How does a small protein grip a surface that is both greasy and charged? The target here is a cyclic diguanosine monophosphate-binding protein from Neptunomonas, and the site mixes leucine-rich helices with strands, an acidic loop and scattered charges. A binder has to cover the nonpolar parts without stranding polar groups away from water. Every structure and every change in binding below is predicted, not measured.

The target: MDNPTLAQQNRRRFTRINFDAQCTLSSAENEWKVTLIDICLKGALIESHHDIVLSVSDQVALKIMLEGSDIVITMPARINHQLKHRFGFQAMSMELDDISHLRRLVELNLGDSVLLERELVQLYNT

The starting binder, an 87-residue miniprotein: QNENRSKIKVEVVVFSKIEELIRGAKKGDYEAMEKIVKRMEARFKKYDPKYIKFFIEIFERIIKKFPPNSPVVKYLKRLIEELEKLQ

Backbone model:
Amino acid sequence: MDNPTLAQQNRRRFTRINFDAQCTLSSAENEWKVTLIDICLKGALIESHHDIVLSVSDQVALKIMLEGSDIVITMPARINHQLKHRFGFQAMSMELDDISHLRRLVELNLGDSVLLERELVQLYNT
Amino acid sequence: QNENRSKIKVEVVVFSKIEELIRGAKKGDYEAMEKIVKRMEARFKKYDPKYIKFFIEIFERIIKKFPPNSPVVKYLKRLIEELEKLQ
Repeated sequence: MDNPTLAQQNRRRFTRINFDAQCTLSSAENEWKVTLIDICLKGALIESHHDIVLSVSDQVALKIMLEGSDIVITMPARINHQLKHRFGFQAMSMELDDISHLRRLVELNLGDSVLLERELVQLYNT
Repeated sequence: QNENRSKIKVEVVVFSKIEELIRGAKKGDYEAMEKIVKRMEARFKKYDPKYIKFFIEIFERIIKKFPPNSPVVKYLKRLIEELEKLQ
């Protein structure tokens, strides 16, 4: 069952990866192109020189475009902190497809394609 | 490095498309499966040729885990044949 160890599983949930992808931040009324600094399953850090005005608890969506495809990862999020031009976000409930894409990104960055292959078989058998 | 990150972006897309293929098979939506496979075949021509062997190995590992007569295996074998033409 725990193949990898619990510590490895927790590292994957909190592992932040640098990723050069187009990213947009949207709120109820606004949308900005922003730079993704890092991302993990629990949140993201972005940088923007736009005059973004958000309260600490405001809810937004981060949309991440994967290069060479129509895949868009949407992370509903709440701003956690801001320092100058950097904005930290905590992920809220994500749709299952978005979680799957983000988890694939993290797992492949860690070199663990075997886990992803096993999950494909599980999908077929359910 | 940039090469590793480029490979990972392609891997994410490939695994995502295989998932879509499996979902199509489960629904019996073979028209959708055909469209997915044709898009993958077209994109292989644009990828760095050094990744071709790597993708063949992934598809071969996945094929071994499915019933040999399944539509998933049929289409993955077709994708391998197209990749082999690019070598």

The starting design has no reliably modelled position on the target. Each mutant is compared with the parent sequence, meaning the best design so far.

## Mutant 1: R5N and S6R

When introduced into this binder, R5N and S6R are predicted to improve binding greatly. A defined complex emerges, with the binder's N5, in helix 1, resting against target F19, while R6 finds no lasting partner. The smaller, neutral asparagine may fit better beside that aromatic ring, but neither swap is tested alone. Both enter the parent sequence.

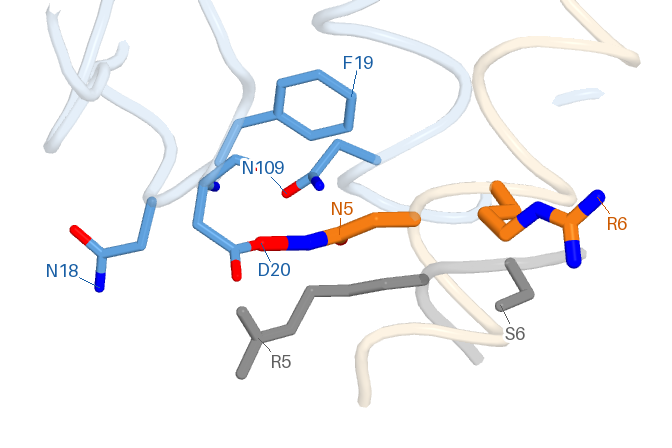
R5N and S6R near target N18, F19, D20 and N109, with old side chains gray, new ones orange and target residues blue. Dashes in these pictures mark polar contacts in a single prediction; some don't hold up in repeat predictions, and the text doesn't count them.

## Mutant 2: E19R and Y47F

Carrying E19R and Y47F, the binder is expected to attach far less firmly. In the parent, E19 of helix 1 forms a salt bridge with target R104 and touches L123, while the loop residue Y47 hydrogen-bonds to target E67. One swap reverses a charge and the other removes a hydroxyl, so either could explain why the modelled complex becomes unreliable. Both are dropped.

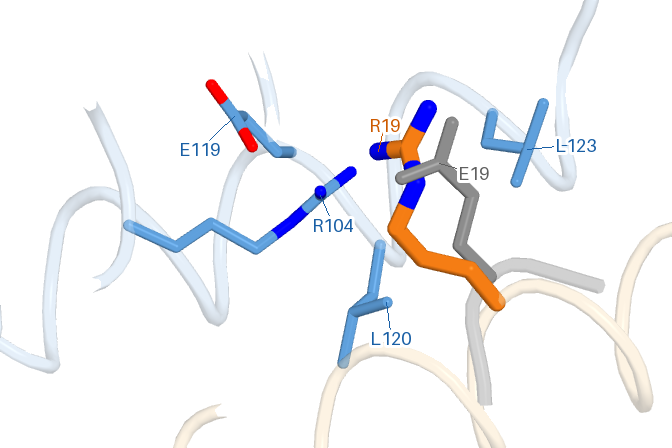
E19R beside target R104, L120 and L123.

## Mutant 3: K26L and F66L

Grafting K26L and F66L onto the parent sequence loosens its predicted grip. The binder's K26, in helix 1, hydrogen-bonds to the target backbone at L123 and T126. Leucine keeps the contact with target Y124 but cannot make those bonds. In a binder loop, L66 still reaches target V121 and Y124, as phenylalanine did. The lost hydrogen bonds are a plausible cost, though the smaller L66 may contribute. Neither swap stays.

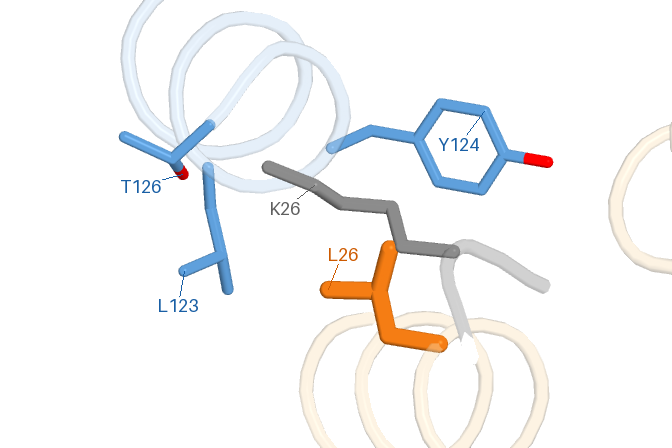
K26L near target L123, Y124 and T126.

## Mutant 4: E11I and R43M

After E11I and R43M, the modelled binder holds on far more loosely than the parent does. E11 in helix 1 had rested against target L108, and R43 in helix 2 had formed salt bridges with target E67 and D70. With both charges replaced by nonpolar groups, the binder has no dependable placement, and the blame cannot be divided. The parent stands.

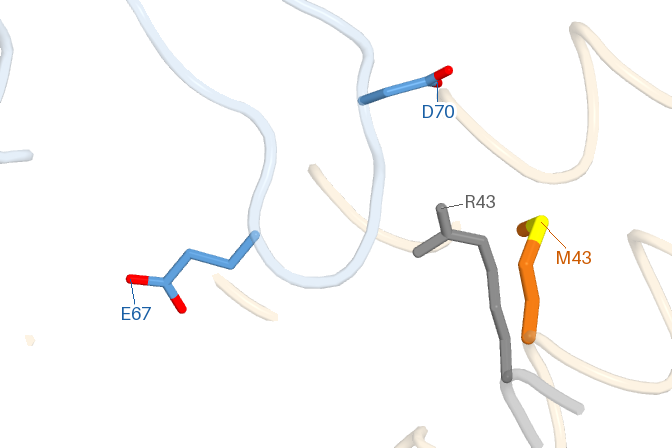
R43M beside target E67 and D70.

## Mutant 5: E19R

When introduced alone, E19R severely impairs predicted binding. The placement again becomes uncertain, so this swap does damage without Y47F. The likely reason is that it trades a salt bridge to target R104 for a positive charge facing another. It is discarded.

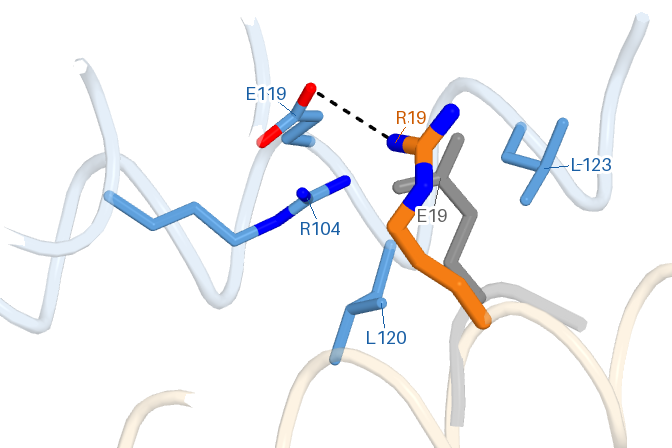
E19R with target R104, E119, L120 and L123.

## Mutant 6: Y47H and F66V

Carrying Y47H and F66V, the binder is predicted to attach less firmly, and its position is no longer clear. Histidine may be too short to reproduce tyrosine's hydrogen bond to target E67, and valine offers less surface than phenylalanine to target V121 and Y124. Either could matter, and neither is kept.

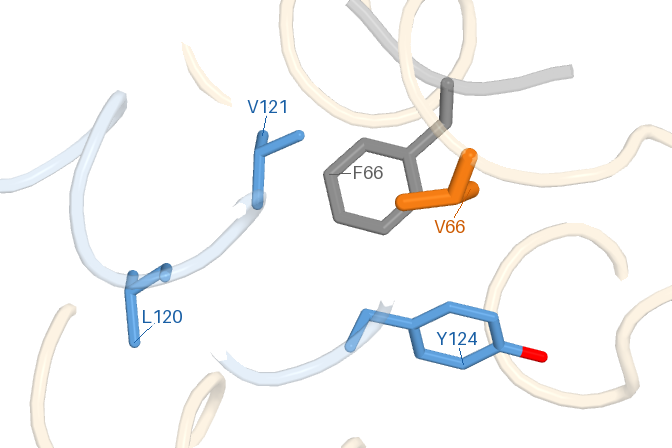
F66V near target L120, V121 and Y124.

## Mutant 7: I62K

Grafting I62K onto the parent greatly loosens its computed grip. The binder's I62, in helix 3, lies against target E117, so lysine might seem to offer a salt bridge. Instead, no convincing complex forms. Isoleucine may be needed for nonpolar packing, at the interface or between the binder's own helices, and it stays.

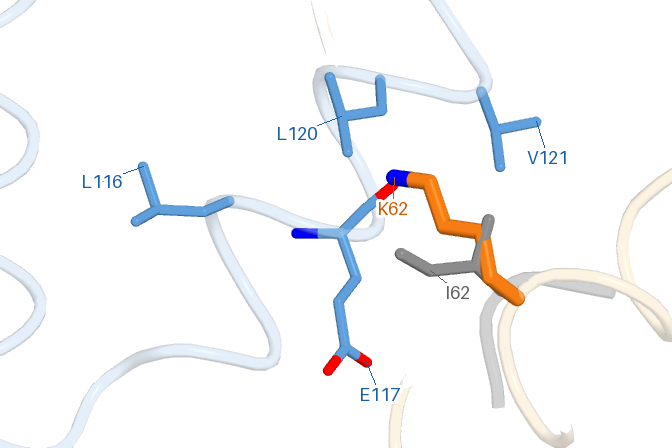
I62K laid onto the earlier design's pose, near target L116, E117, L120 and V121.

## Mutant 8: R43S

After R43S, the binder is expected to hold on about as tightly as the parent does. Serine gives up the salt bridges to target E67 and D70, while the binder's K65 gains contact with target E117. Those bridges appear dispensable here, perhaps because water competes for exposed charges. This casts suspicion on E11I in mutant 4, although methionine need not behave like serine. The parent keeps R43.

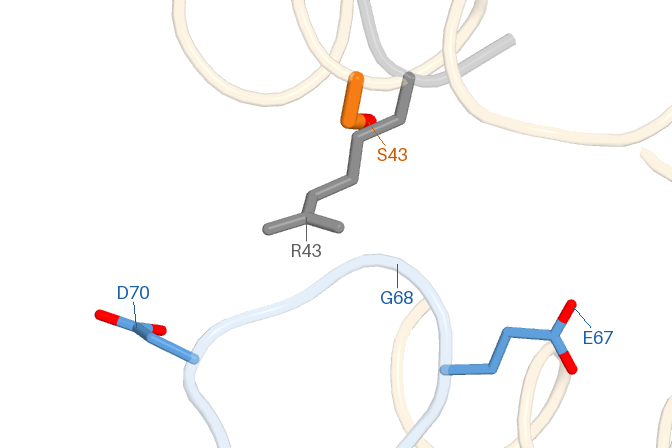
R43S near target E67, G68 and D70.

## Mutant 9: V13E

When introduced into the parent, V13E greatly improves predicted binding. In helix 1, valine had touched target E67 and I71. Glutamate keeps I71, adds S69 and hydrogen-bonds to the backbone of D70. The binder's K9 also gains contact with target E67, and its V12 with target I71 and H101, though its R39 loses a salt bridge to D70.

The new carboxylate sits close to the negative side chain of target D70. The backbone bond and closer seating of helix 1 seem to outweigh that repulsion. V13E joins the parent sequence.

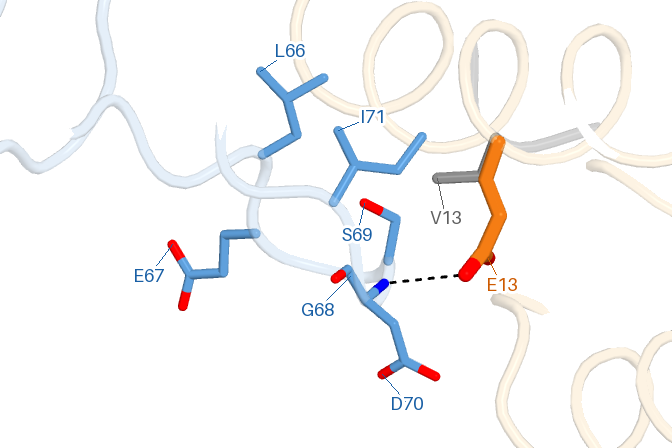
V13E against the target stretch from L66 to I71.

## Mutant 10: E13K and E19T

Carrying E13K and E19T, the modelled binder attaches far less firmly. K13 forms a salt bridge with target D70, but the backbone hydrogen bond disappears, and the binder's V12 loses target I71 and H101. T19 hydrogen-bonds to target R104, without the earlier salt bridge or the contacts with L120 and L123. Both positions give something up, so neither takes sole blame. The glutamates remain.

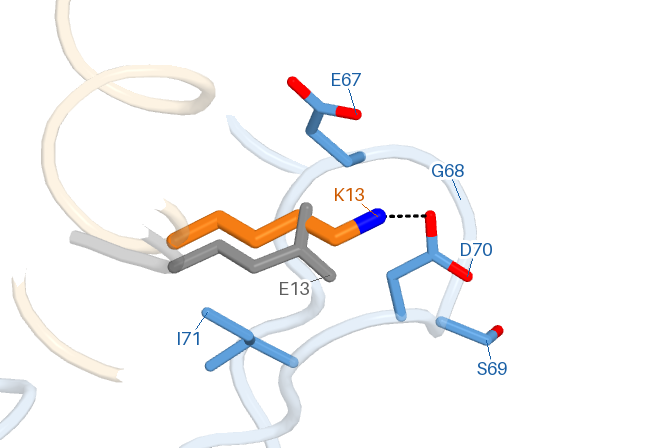
E13K beside target S69, D70 and I71.

## Mutant 11: E11V and E19K

Grafting E11V and E19K onto the parent is predicted to loosen its grip sharply, leaving no trustworthy arrangement. Like arginine, lysine at binder position 19 would face target R104 with the same charge. That could be enough, so little can be concluded about valine beside target L108. Both swaps are dropped.

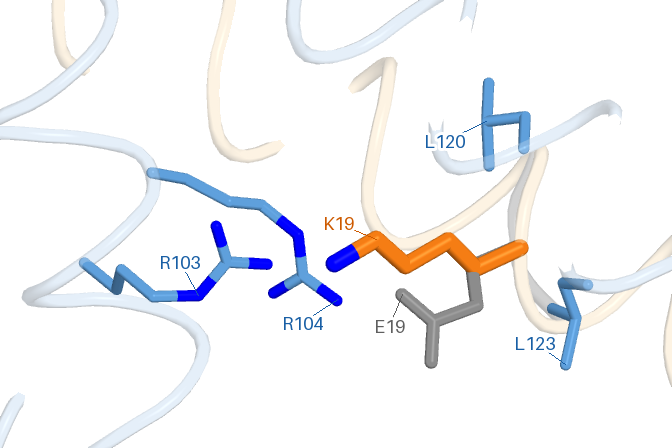
E19K laid onto the earlier design's pose, near target R103, R104, L120 and L123.

## Mutant 12: K65F

After K65F, the binder is expected to hold on more loosely than the parent does. K65, in helix 3, both pairs with target E117 and touches V121. Phenylalanine keeps only the V121 contact, which the neighbouring binder residue F66 now loses. The added ring seems to compete for a surface that is already covered, while sacrificing a salt bridge. Lysine stays.

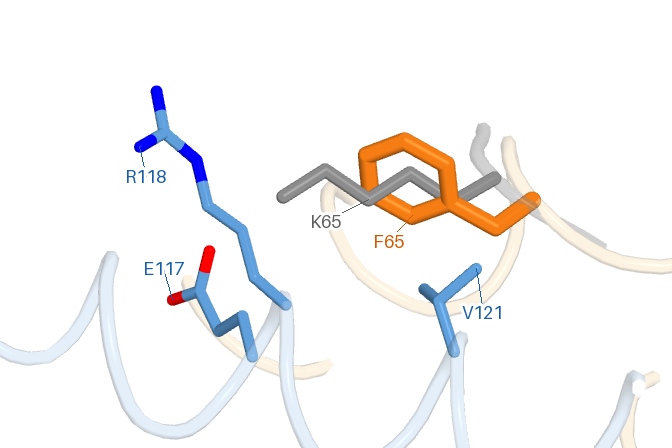
K65F near target E117, R118 and V121.

## Mutant 13: I8L and E13R

When introduced together, I8L and E13R strongly impair computed binding. In helix 1, L8 keeps isoleucine's contacts with target F19, L108 and N109 and adds L105. R13 pairs with target D70 but loses the backbone bond and I71, and the binder's V12 again loses target I71 and H101. The resemblance to mutant 10 points toward position 13, without clearing I8L. Neither is retained.

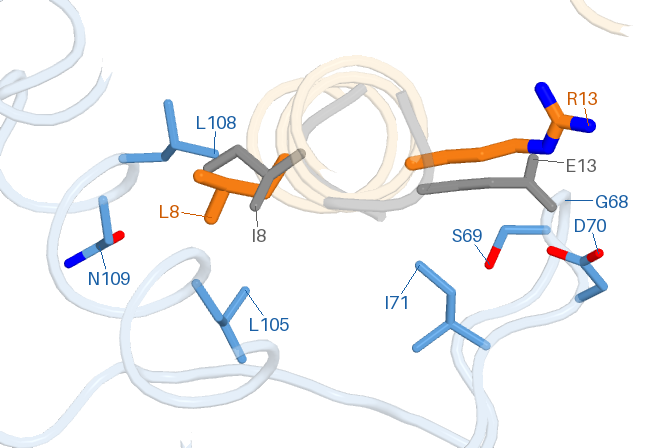
I8L and E13R with target S69, D70, I71, L105, L108 and N109.

## Mutant 14: K9T

Carrying K9T, the binder is predicted to attach less firmly. The long K9 side chain in helix 1 touches target F19, L66 and E67 and hydrogen-bonds to the backbone of D20. Threonine reaches only L66, and the binder's I8 loses target L108. Lysine's length and polar tip both appear useful, and it remains.

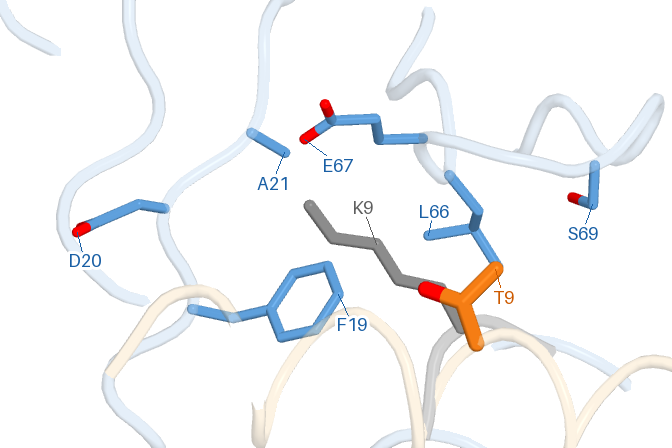
K9T near target F19, D20, L66 and E67.

## Mutant 15: N5M and K9N

Grafting N5M and K9N onto the parent loosens its modelled grip. M5 still touches target F19 but lacks the hydrogen bond that N5 makes to target D20 in the current parent. N9 touches target L66 and bonds to the E67 backbone, but loses F19 and D20. A new salt bridge from binder R6 to target E67 apparently cannot compensate. Both swaps are set aside.

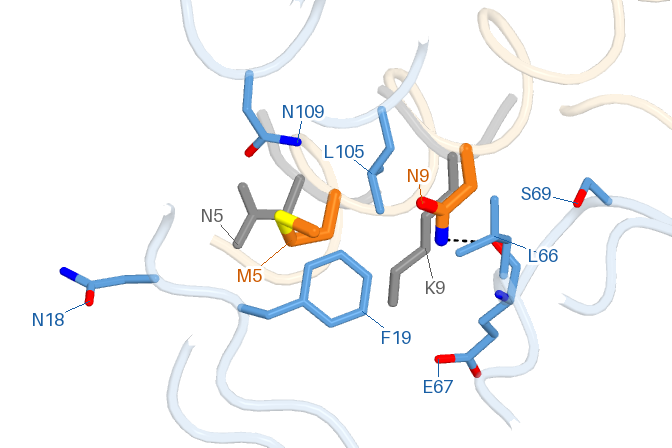
K9N and N5M near target F19, L66 and E67.

## Mutant 16: E13F and F66H

After E13F and F66H, the binder is expected to hold on far more loosely than the parent does, with no well-defined placement. Phenylalanine cannot accept a hydrogen bond from the target's D70 backbone, and histidine brings a more polar ring to target V121 and Y124. Either change could be responsible, and the parent stands.

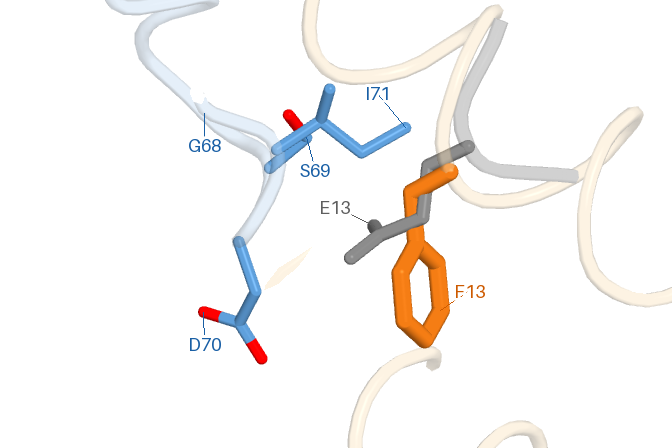
E13F laid onto the earlier design's pose, beside target G68, S69, D70 and I71.

## Mutant 17: I18F and F66M

When introduced into the parent, I18F and F66M greatly impair predicted binding. F18, in helix 1, touches target L120 just as isoleucine did. M66 keeps target Y124 but loses V121, and the binder's K26 loses a hydrogen bond to target T126. These modest shifts do not fully explain so large a drop. Neither swap is kept.

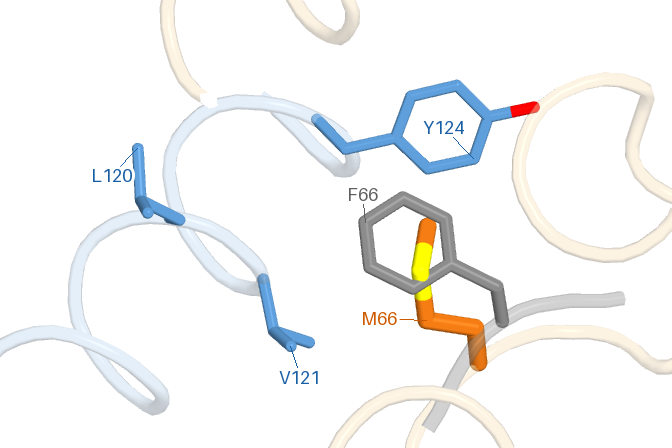
F66M near target L120, V121 and Y124.

## Mutant 18: N2R and N4R

Carrying N2R and N4R, the binder is predicted to attach more firmly. At the start of helix 1, R2 only grazes target D20, as asparagine did. N4 had no lasting partner, whereas R4 lies against target N109 and hydrogen-bonds to its backbone. Elsewhere, binder I58 gains contact with target E117 while K65 loses its salt bridge there. The reach of R4 is a plausible source of the gain, though it is not tested alone. Both swaps are kept.

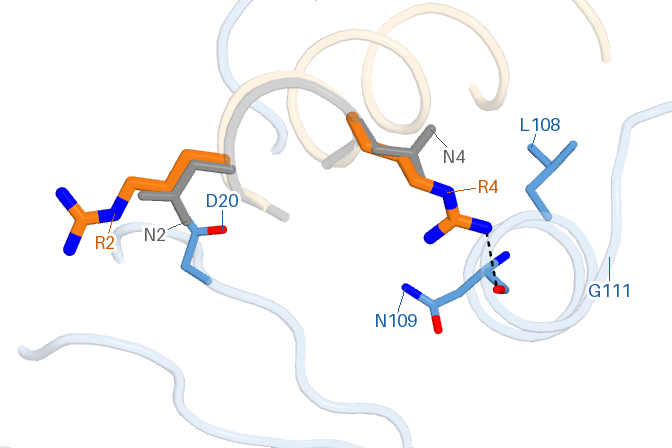
N4R and N2R near target D20, L108, N109 and G111.

## What this target wants

Mutant 18 is the best design overall. It carries N2R, N4R, R5N, S6R and V13E, forms a confidently modelled interface, and is predicted to bind far better than the start.

Its sequence: QRERNRKIKVEVEVFSKIEELIRGAKKGDYEAMEKIVKRMEARFKKYDPKYIKFFIEIFERIIKKFPPNSPVVKYLKRLIEELEKLQ

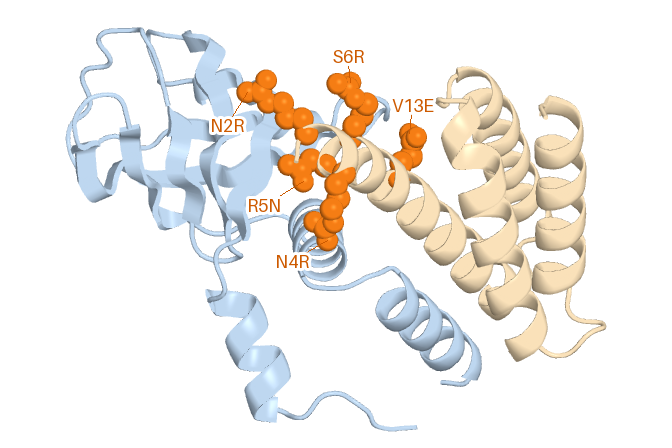
The whole final complex, with the target pale blue, the binder pale orange and side chains that differ from the start as orange spheres.

The predictions favor a long helix 1 that lays nonpolar side chains along the target: I8 against target F19 and L108, V12 against L66 and L105, and F15, I18 and I22 around L120. Beyond that helix, they favor keeping isoleucine at binder position 62 and probably phenylalanine at 66, although F66 is only ever changed alongside another residue.

Around this nonpolar strip, they favor polar side chains that reach a specific partner. Binder position 19 suits an acid facing target R104, position 13 a glutamate bonding to the D70 backbone, and position 9 a long lysine reaching the D20 backbone. With less certainty, the binder's R4, N5 and K26 supply useful hydrogen bonds to target N109, D20 and the chain's end, respectively.

The predictions argue against a positive charge at binder positions 19 or 62, a short side chain at 9 and an aromatic ring at 65. They also caution against designing by charge alone: the salt bridges of binder R43 can go at little computed cost, and both mutants that pair position 13 with target D70 through a positive side chain fare far worse than their parent.